The starting design is an antibody Fv, a VH domain paired with a VL domain, and so far it has no well-defined place on its target: the modelling cannot settle on how the two fit together. That target is a phosphatidylglycerol/phosphatidylinositol transfer protein from Anaeramoeba flamelloides. Every structure and every verdict on binding here comes from a computed prediction of the interface, not from a measurement.

Target sequence: MLKLLIVLLLVSTIYCKSWELCSSSEKDILTVKTVSIVPEPIQKGKNVTITFDGTLSEAIKDPANIHLEVYMSGIKIFTKDMDMCTAQNDVPCPISAGEHKLSQSFEVPAFVPTGEFTGKIVATNYDKKEVICIKFDEKIQG

Starting design: VH: EVQLVESGGGLVQPGGSLRLSCAASGFTIYDYRISWVRQAPGKGLEWVASIRPDKDITDYADSVKGRFTISADTSKNTAYLQMNSLRAEDTAVYYCARSPPKLHYFDLWGQGTLVTVSS VL: DIQMTQSPSSLSASVGDRVTITCRASQDIYAIFAWYQQKPGKAPKLLIYSASTLQSGVPSRFSGSGSGTDFTLTISSLQPEDFATYYCQQVFDLPYTFGQGTKVEIK

Backbone model:
Amino acid sequence: MLKLLIVLLLVSTIYCKSWELCSSSEKDILTVKTVSIVPEPIQKGKNVTITFDGTLSEAIKDPANIHLEVYMSGIKIFTKDMDMCTAQNDVPCPISAGEHKLSQSFEVPAFVPTGEFTGKIVATNYDKKEVICIKFDEKIQG
Amino acid sequence: EVQLVESGGGLVQPGGSLRLSCAASGFTIYDYRISWVRQAPGKGLEWVASIRPDKDITDYADSVKGRFTISADTSKNTAYLQMNSLRAEDTAVYYCARSPPKLHYFDLWGQGTLVTVSS
Amino acid sequence: DIQMTQSPSSLSASVGDRVTITCRASQDIYAIFAWYQQKPGKAPKLLIYSASTLQSGVPSRFSGSGSGTDFTLTISSLQPEDFATYYCQQVFDLPYTFGQGTKVEIK
Repeated sequence: MLKLLIVLLLVSTIYCKSWELCSSSEKDILTVKTVSIVPEPIQKGKNVTITFDGTLSEAIKDPANIHLEVYMSGIKIFTKDMDMCTAQNDVPCPISAGEHKLSQSFEVPAFVPTGEFTGKIVATNYDKKEVICIKFDEKIQG
Repeated sequence: EVQLVESGGGLVQPGGSLRLSCAASGFTIYDYRISWVRQAPGKGLEWVASIRPDKDITDYADSVKGRFTISADTSKNTAYLQMNSLRAEDTAVYYCARSPPKLHYFDLWGQGTLVTVSS
Repeated sequence: DIQMTQSPSSLSASVGDRVTITCRASQDIYAIFAWYQQKPGKAPKLLIYSASTLQSGVPSRFSGSGSGTDFTLTISSLQPEDFATYYCQQVFDLPYTFGQGTKVEIK
């Protein structure tokens, strides 16, 4: 148990380097314990699943949005808005306040270049209040 | 003064090894991407390898993968290119170059060091 | 690999001429593209990044344009110090690739 906890802490430290909360995240509805990104490195033409384990301070209600921006070398190459309540999340809206493990999958197009990408994911509730905002610096392989 | 200075070039036989150094001054390589770009005599530019020391991410051109290793020693503010199993087609001037954070363009170049692979 | 094709391979021009060099990518690279200048015996020097952004310290007679697959470097009034070889580069996808170069000679 102690050895497993030490390994989990080391792994968590490494994965925290690939993402961070936005400066606006102090007011976020979701307080995050862990974020996982599967697979890493991200693969062309396959799905990537981002899972947030944390606590919602209030319910998420329809319509709720997920906004994705992706940059390469300072150029925005992709942007997408998705309905959080109809996404591939198995928990239907309204999502109650409390502890949750929330997942969202994104399809990575096969034409995306191999390399390092930066970007931002912003989730907003029905009233436009920020649920979570993360910035990322990830590698895509193919 | 912000600069990169390469060293370690020379004449080596095919199958031999050589280690190039890229010493940085005026900035910390930990905060940048450092790359090697080579230019064969009378030819154009070819990207060889890159390292991000802060994330320990390395990338290599297919022509050198498995033979060359890029590394960085942040305590010496120096990047290295270990070149093994050298071939005649590796003959070139080797430049080290810096990319700004989150950009991949080479905004600072060293003077270059010549590597000649010949029997 | 993304092929970068420059045109022309060389050109001769007089001081004061407007010079245009083109570069074509084998696929859409957005504006993730740069121009470099290399004088004989010297390292390359970044002129333009993100297709159209002039690097600090580069004279305003240099300009870049384009996105997608077609890119242009323009020297509005050629100066004697502009005698050099010019390279285009994409950094959209690995391996990062350069054009074959365009040699500009002053008449």

Each step mutates the best design so far, called the reference, and is compared with it. Antibody residues are marked VH or VL and numbered sequentially along each chain, not by an antibody numbering scheme.

Is VH R33->Y a predicted improvement over the starting design? The arginine lies in CDR-H1 and, without a reliable pose, has no known partners. No, the variant is about on par. Trading a positive charge for an aromatic ring leaves the placement just as uncertain, so the starting design remains the reference.

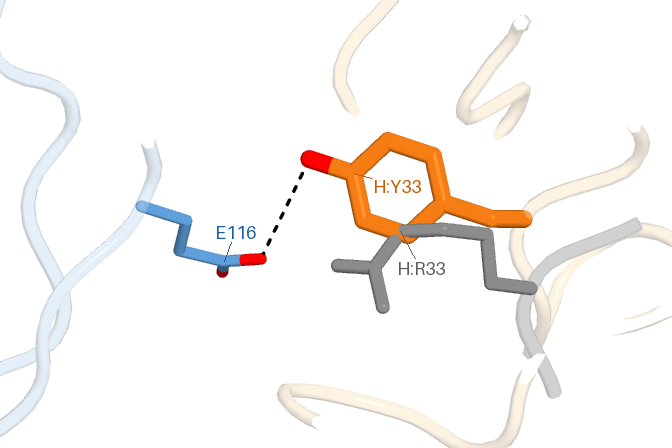
VH R33->Y beside target E116, with the old side chain in gray, the new one in orange and the target in blue. Here and below, any dashes link polar atoms that lie close in one sampled model; some don't hold up in repeat predictions, and the text doesn't count them.

Do VH D59->H and VL A31->I, made together, sacrifice binding strength? They sit in CDR-H2 and CDR-L1, and neither old residue can yet be assigned a contact. Yes, predicted strength drops. The pair removes a negative charge and adds hydrophobic bulk, but the pose is still unresolved and we cannot tell which mutation is responsible. Both are dropped.

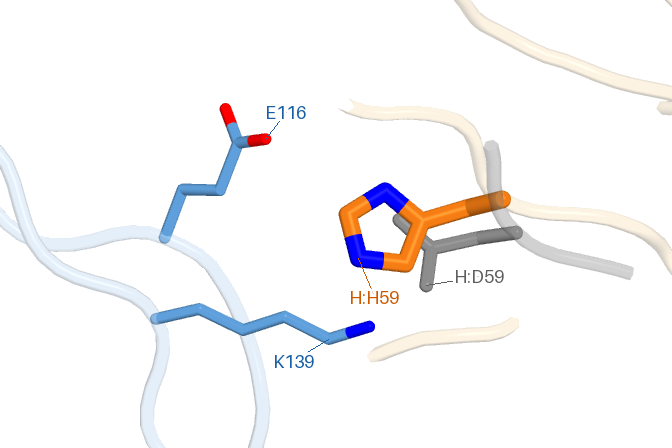
VH D59->H with target E116 and K139.

Does binding rise after VH K102->H? This lysine is in CDR-H3, again with no contacts we can trust. Yes, predicted binding rises, and a defined pose appears. VH H102 rests against target T118 and D137, while its backbone hydrogen-bonds to the backbone of target S73. A compact, polar ring may settle against these strand residues more readily than a long, flexible lysine. This variant becomes the reference.

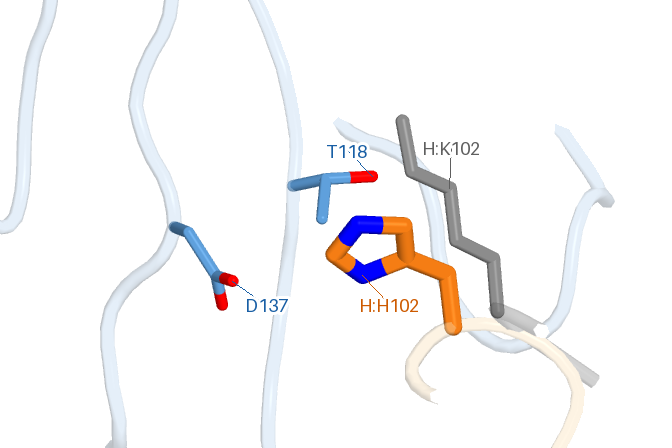
VH K102->H with target T118 and D137.

Is VH H102->F an improvement on the new reference? It replaces the histidine that lies against target T118 and D137 and makes the backbone bond to S73. No, it is predicted to be a large step backward, and the pose dissolves. Evidently not just any ring will do. Phenylalanine is larger and has no polar atoms in its side chain, which probably suits a threonine and an aspartate poorly. The histidine stays.

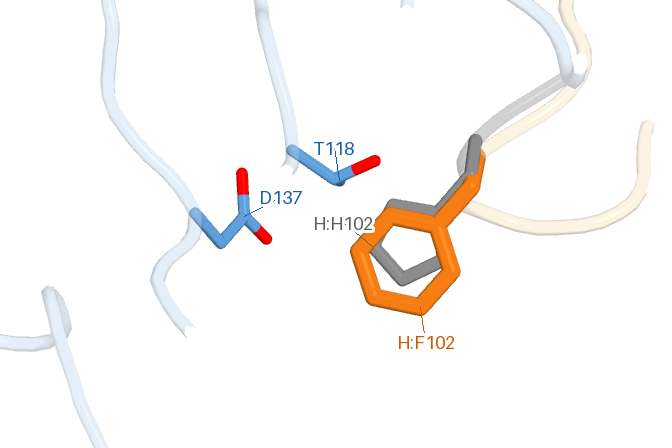
VH H102->F with target T118 and D137.

Does VL V91->F cost binding strength? The valine, in CDR-L3, only grazes target M72 and S73. Yes, the predicted loss is large, and the antibody no longer has a dependable placement. A light contact need not mean spare room: the ring may crowd the target or the neighbouring antibody loops. The reference keeps its valine.

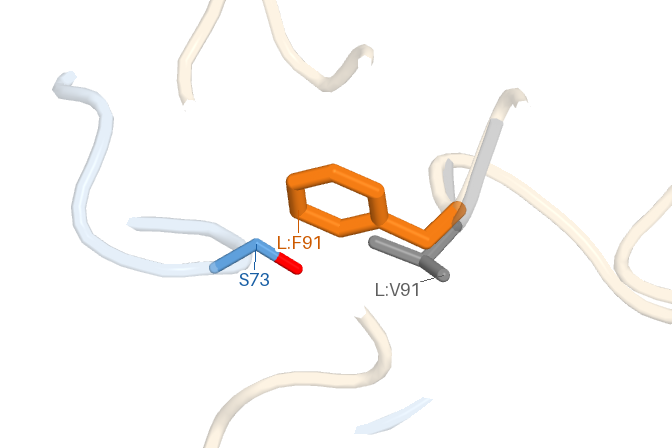
VL V91->F with target S73.

Does binding go up after VH H104->Y? This CDR-H3 histidine forms a hydrogen bond with target S73. No, predicted binding falls, and the pose becomes uncertain. Tyrosine can hydrogen-bond too, but its hydroxyl lies much farther from the backbone than the histidine nitrogens do, and it may overshoot the serine. The mutation is discarded.

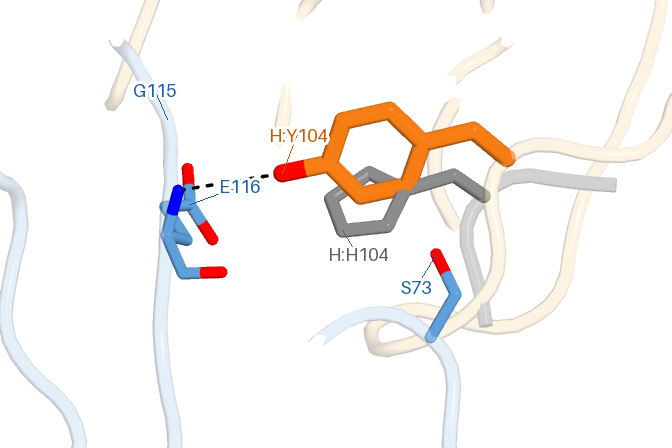
VH H104->Y with target S73, G115 and E116.

Does VH H104->R improve on the reference? The same histidine, with its hydrogen bond to target S73, now gives way to a long, positively charged side chain. No, this is also a predicted step backward, with no clear pose. Both replacements are longer than histidine, which suggests that fit matters more here than simply offering a hydrogen-bond donor. VH H104 is retained.

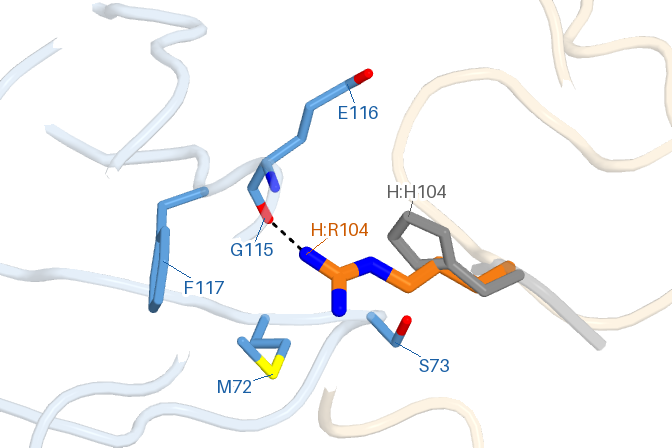
VH H104->R with target M72, S73, G115, E116 and F117.

Does VL I32->V sacrifice binding strength? The CDR-L1 isoleucine sits against target M72 and I75, a hydrophobic patch. No, predicted strength improves. Valine, one carbon smaller, keeps both partners. Elsewhere, VH H104 gains a backbone hydrogen bond to target S73, while VL F92 loses touch with target M72. The trimmed side chain may let the loops seat a little differently around S73 without giving up the patch. The valine joins VH H102 in the reference.

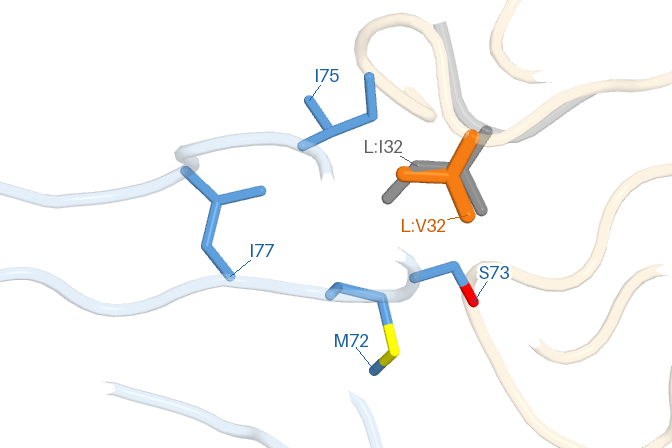
VL I32->V with target M72, S73, I75 and I77.

Does binding rise with VH T58->Q? The threonine, in CDR-H2, makes only glancing contact with target K139. No, predicted binding stays about flat. Glutamine brushes the same lysine just as lightly, so its extra reach seems to find nothing useful at this edge of the interface. The reference is unchanged.

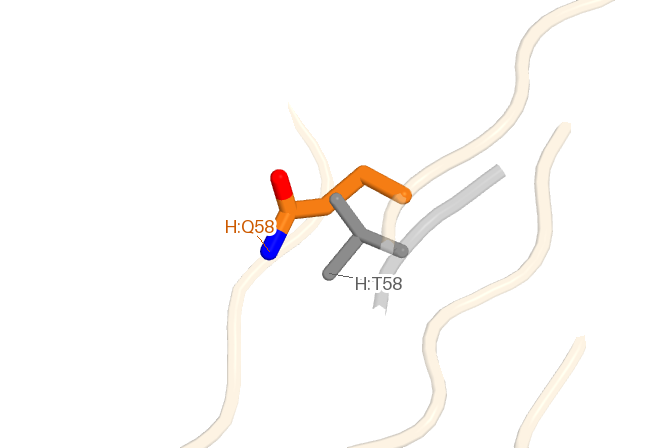
VH T58->Q, with no target residue close enough to be drawn.

Is VL V91->Y an improvement? This returns to the valine that skims target M72 and S73, with a ring that carries a hydroxyl. No, the prediction is far worse, and the pose is lost. Phenylalanine and tyrosine fare alike despite their different polarity, pointing to bulk as the likely problem. Valine stays.

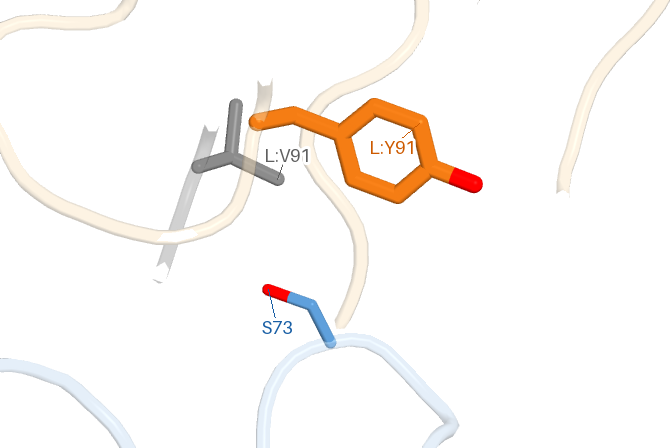
VL V91->Y with target S73.

Does VL V32->P give up binding strength? The valine is the one now nestled against target M72 and I75. Yes, a great deal of predicted strength goes, along with any settled placement. Proline is close to valine in size, but it restricts the backbone and lacks an amide hydrogen. It may distort CDR-L1, where the branched side chains of isoleucine and valine both reach the patch. It is not kept.

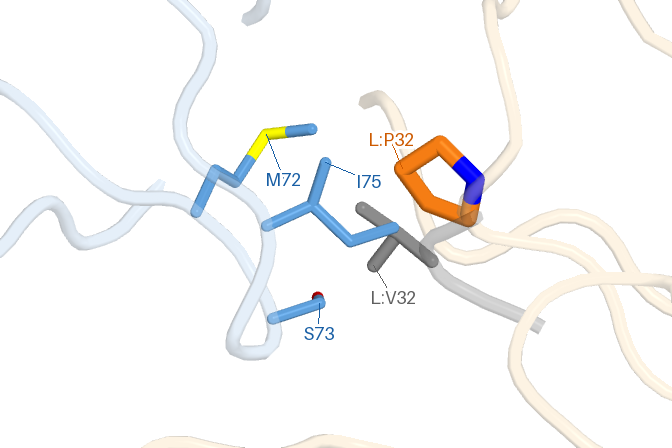
VL V32->P with target M72, S73 and I75.

Does binding increase after VL S50->L? This CDR-L2 serine lies at the fringe of target S73 and I75, touching them only lightly. No, predicted binding falls sharply, and the model can no longer place the antibody reliably. Although leucine is chemically a good partner for an isoleucine, the gap may only accommodate something small, or the serine hydroxyl may be missed. The serine remains.

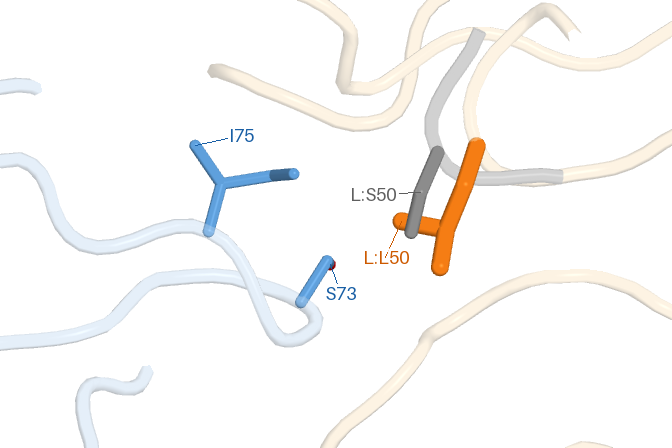
VL S50->L with target S73 and I75.

Is the variant with VH D54->S and VH D107->E an improvement over the reference? The aspartates belong to CDR-H2 and CDR-H3 respectively, and neither touches the target consistently. Yes, it is a large predicted improvement. The new residues make no lasting target contact either. The visible change is at VH H104, which exchanges one hydrogen bond to target S73 for close packing, while keeping its backbone bond.

These contacts do not explain so large a gain. Removing a negative charge from a loop that faces acidic target residues could help, as could a subtle reshaping of CDR-H3, but neither mutation is tested alone. Both enter the reference.

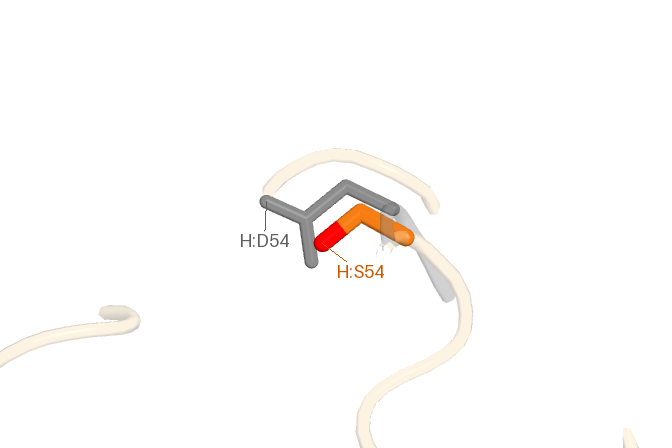
VH D54->S, with no target residue near enough to be shown.

Does VH R52->K sacrifice binding strength? This CDR-H2 arginine forms salt bridges with target E116 and D137. Yes, the predicted loss is large. Lysine still pairs with both acids, but VH H104 loses its packing against target E116. Charge alone is apparently not enough: the broad, flat guanidinium group of arginine may hold the two carboxylates in an arrangement that a single amino group cannot. The arginine stays.

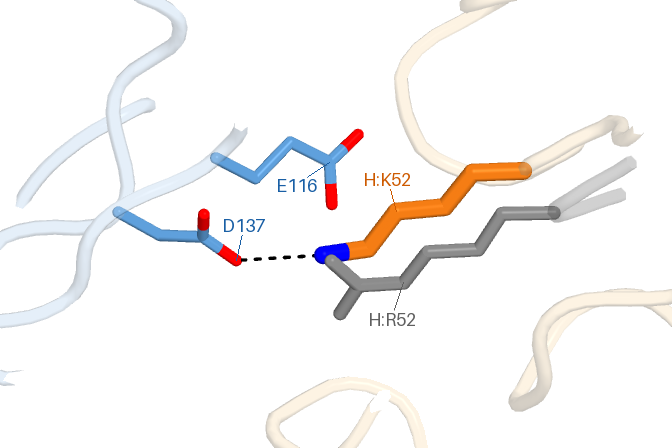
VH R52->K with target E116 and D137.

Does binding rise after VH R33->L and VH R52->D together? Both arginines form salt bridges with target E116, and VH R52 also reaches target D137. No, predicted binding falls steeply. The leucine hardly meets E116, and the aspartate puts a negative charge right beside it. VH K55 loses its hydrogen bond and packing with target D137, and VH I57 comes away from target E116.

Some earlier contacts return, namely the backbone bond from VH H102 to target S73 and the contact of VL F92 with target M72, but they do not compensate. Replacing attraction with repulsion at the acidic patch is the likely cause, though the damage cannot be divided between the mutations. Neither is kept.

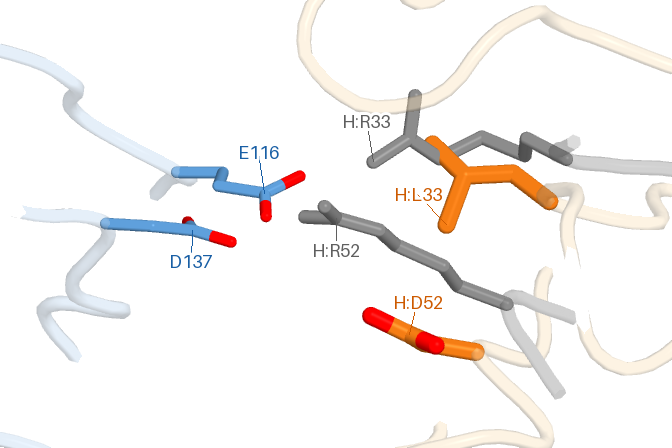
VH R52->D and VH R33->L with target E116 and D137.

Do VH I29->V and VH P100->D together improve on the reference? The old residues, in CDR-H1 and CDR-H3, have no persistent contact with the target. No, the prediction is about on par. The replacements also stay clear of the target, and although VH H104 loses its packing against target S73, the interface seems to tolerate that. The reference stands.

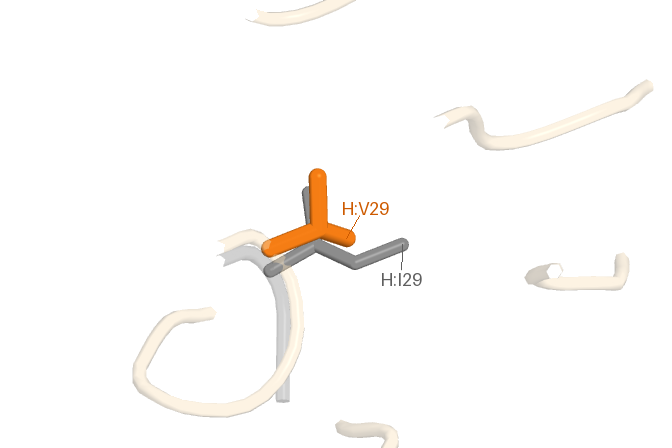
VH I29->V, with no target residue within drawing range.

Does VH D59->L cost binding strength? The CDR-H2 aspartate has mixed surroundings, forming a salt bridge with target K139 while lying near the like charge of target E116. Yes, predicted strength declines. Leucine makes only faint contact with either residue, and VH I57 loses its packing against K139. The salt bridge appears to be worth more than relief from the repulsion, in keeping with the earlier loss when histidine was tried here alongside a VL mutation. The aspartate is retained.

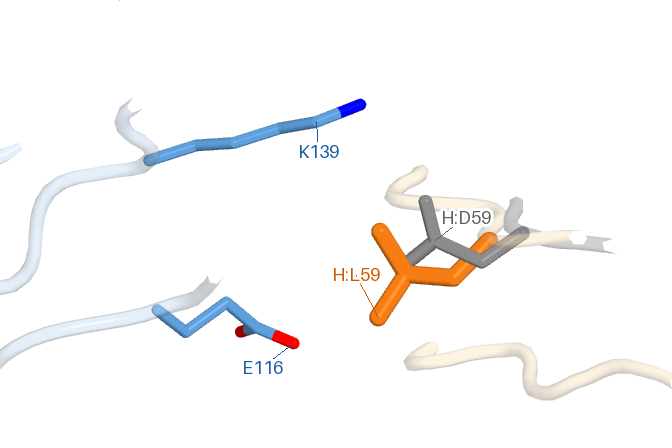
VH D59->L with target E116 and K139.

The best design overall carries VH D54->S, VH K102->H, VH D107->E and VL I32->V. It is predicted to bind far better than the start, and its modelled interface is moderately confident.

Final design: VH: EVQLVESGGGLVQPGGSLRLSCAASGFTIYDYRISWVRQAPGKGLEWVASIRPSKDITDYADSVKGRFTISADTSKNTAYLQMNSLRAEDTAVYYCARSPPHLHYFELWGQGTLVTVSS VL: DIQMTQSPSSLSASVGDRVTITCRASQDIYAVFAWYQQKPGKAPKLLIYSASTLQSGVPSRFSGSGSGTDFTLTISSLQPEDFATYYCQQVFDLPYTFGQGTKVEIK

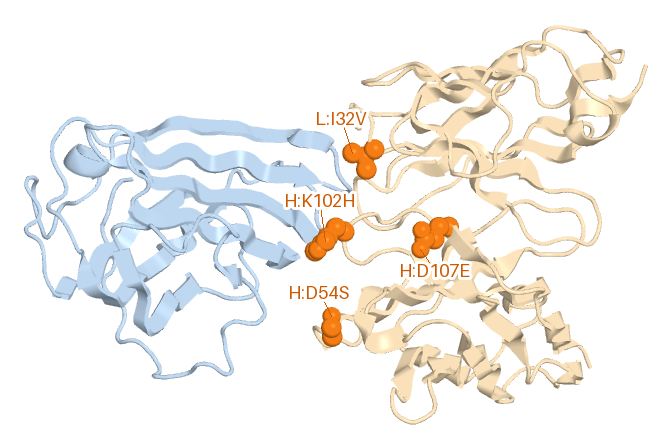
The final complex, with the target in pale blue, the antibody in pale orange and the side chains that differ from the start as orange spheres.

So what does this target want from a binder? At its charged strand surface, the predictions favor matching charges. Arginine at VH 52 bridges target E116 and D137, and lysine is a poor substitute. VH R33 also pairs with E116, though its own contribution is not isolated in a well-placed design. VH D59 answers target K139, while VH K55 holds target D137 and VH I57 lies against E116 and K139.

In CDR-H3, the predictions favor compact, polar histidines: VH H102 against target T118, and VH H104 against target S73 and E116, with VH L103 and Y105 also surrounding the serine. The light chain supplies most of the hydrophobic contact. A small branched residue at VL 32 suits target M72 and I75, flanked by VL A31 on I75 and VL Y30 on I77. VL F92 and D93 meet target P113, and D93 hydrogen-bonds to the backbone of target T114. Away from the contacts, VH S54 and E107 are favored as a pair.

The predictions argue against aromatic rings at VL 91, leucine at VL 50, proline at VL 32, phenylalanine at VH 102, longer side chains at VH 104, and stripping away the charges that face target E116, D137 and K139. Around target S73 in particular, they favor keeping side chains compact, even where a light contact seems to leave room for more.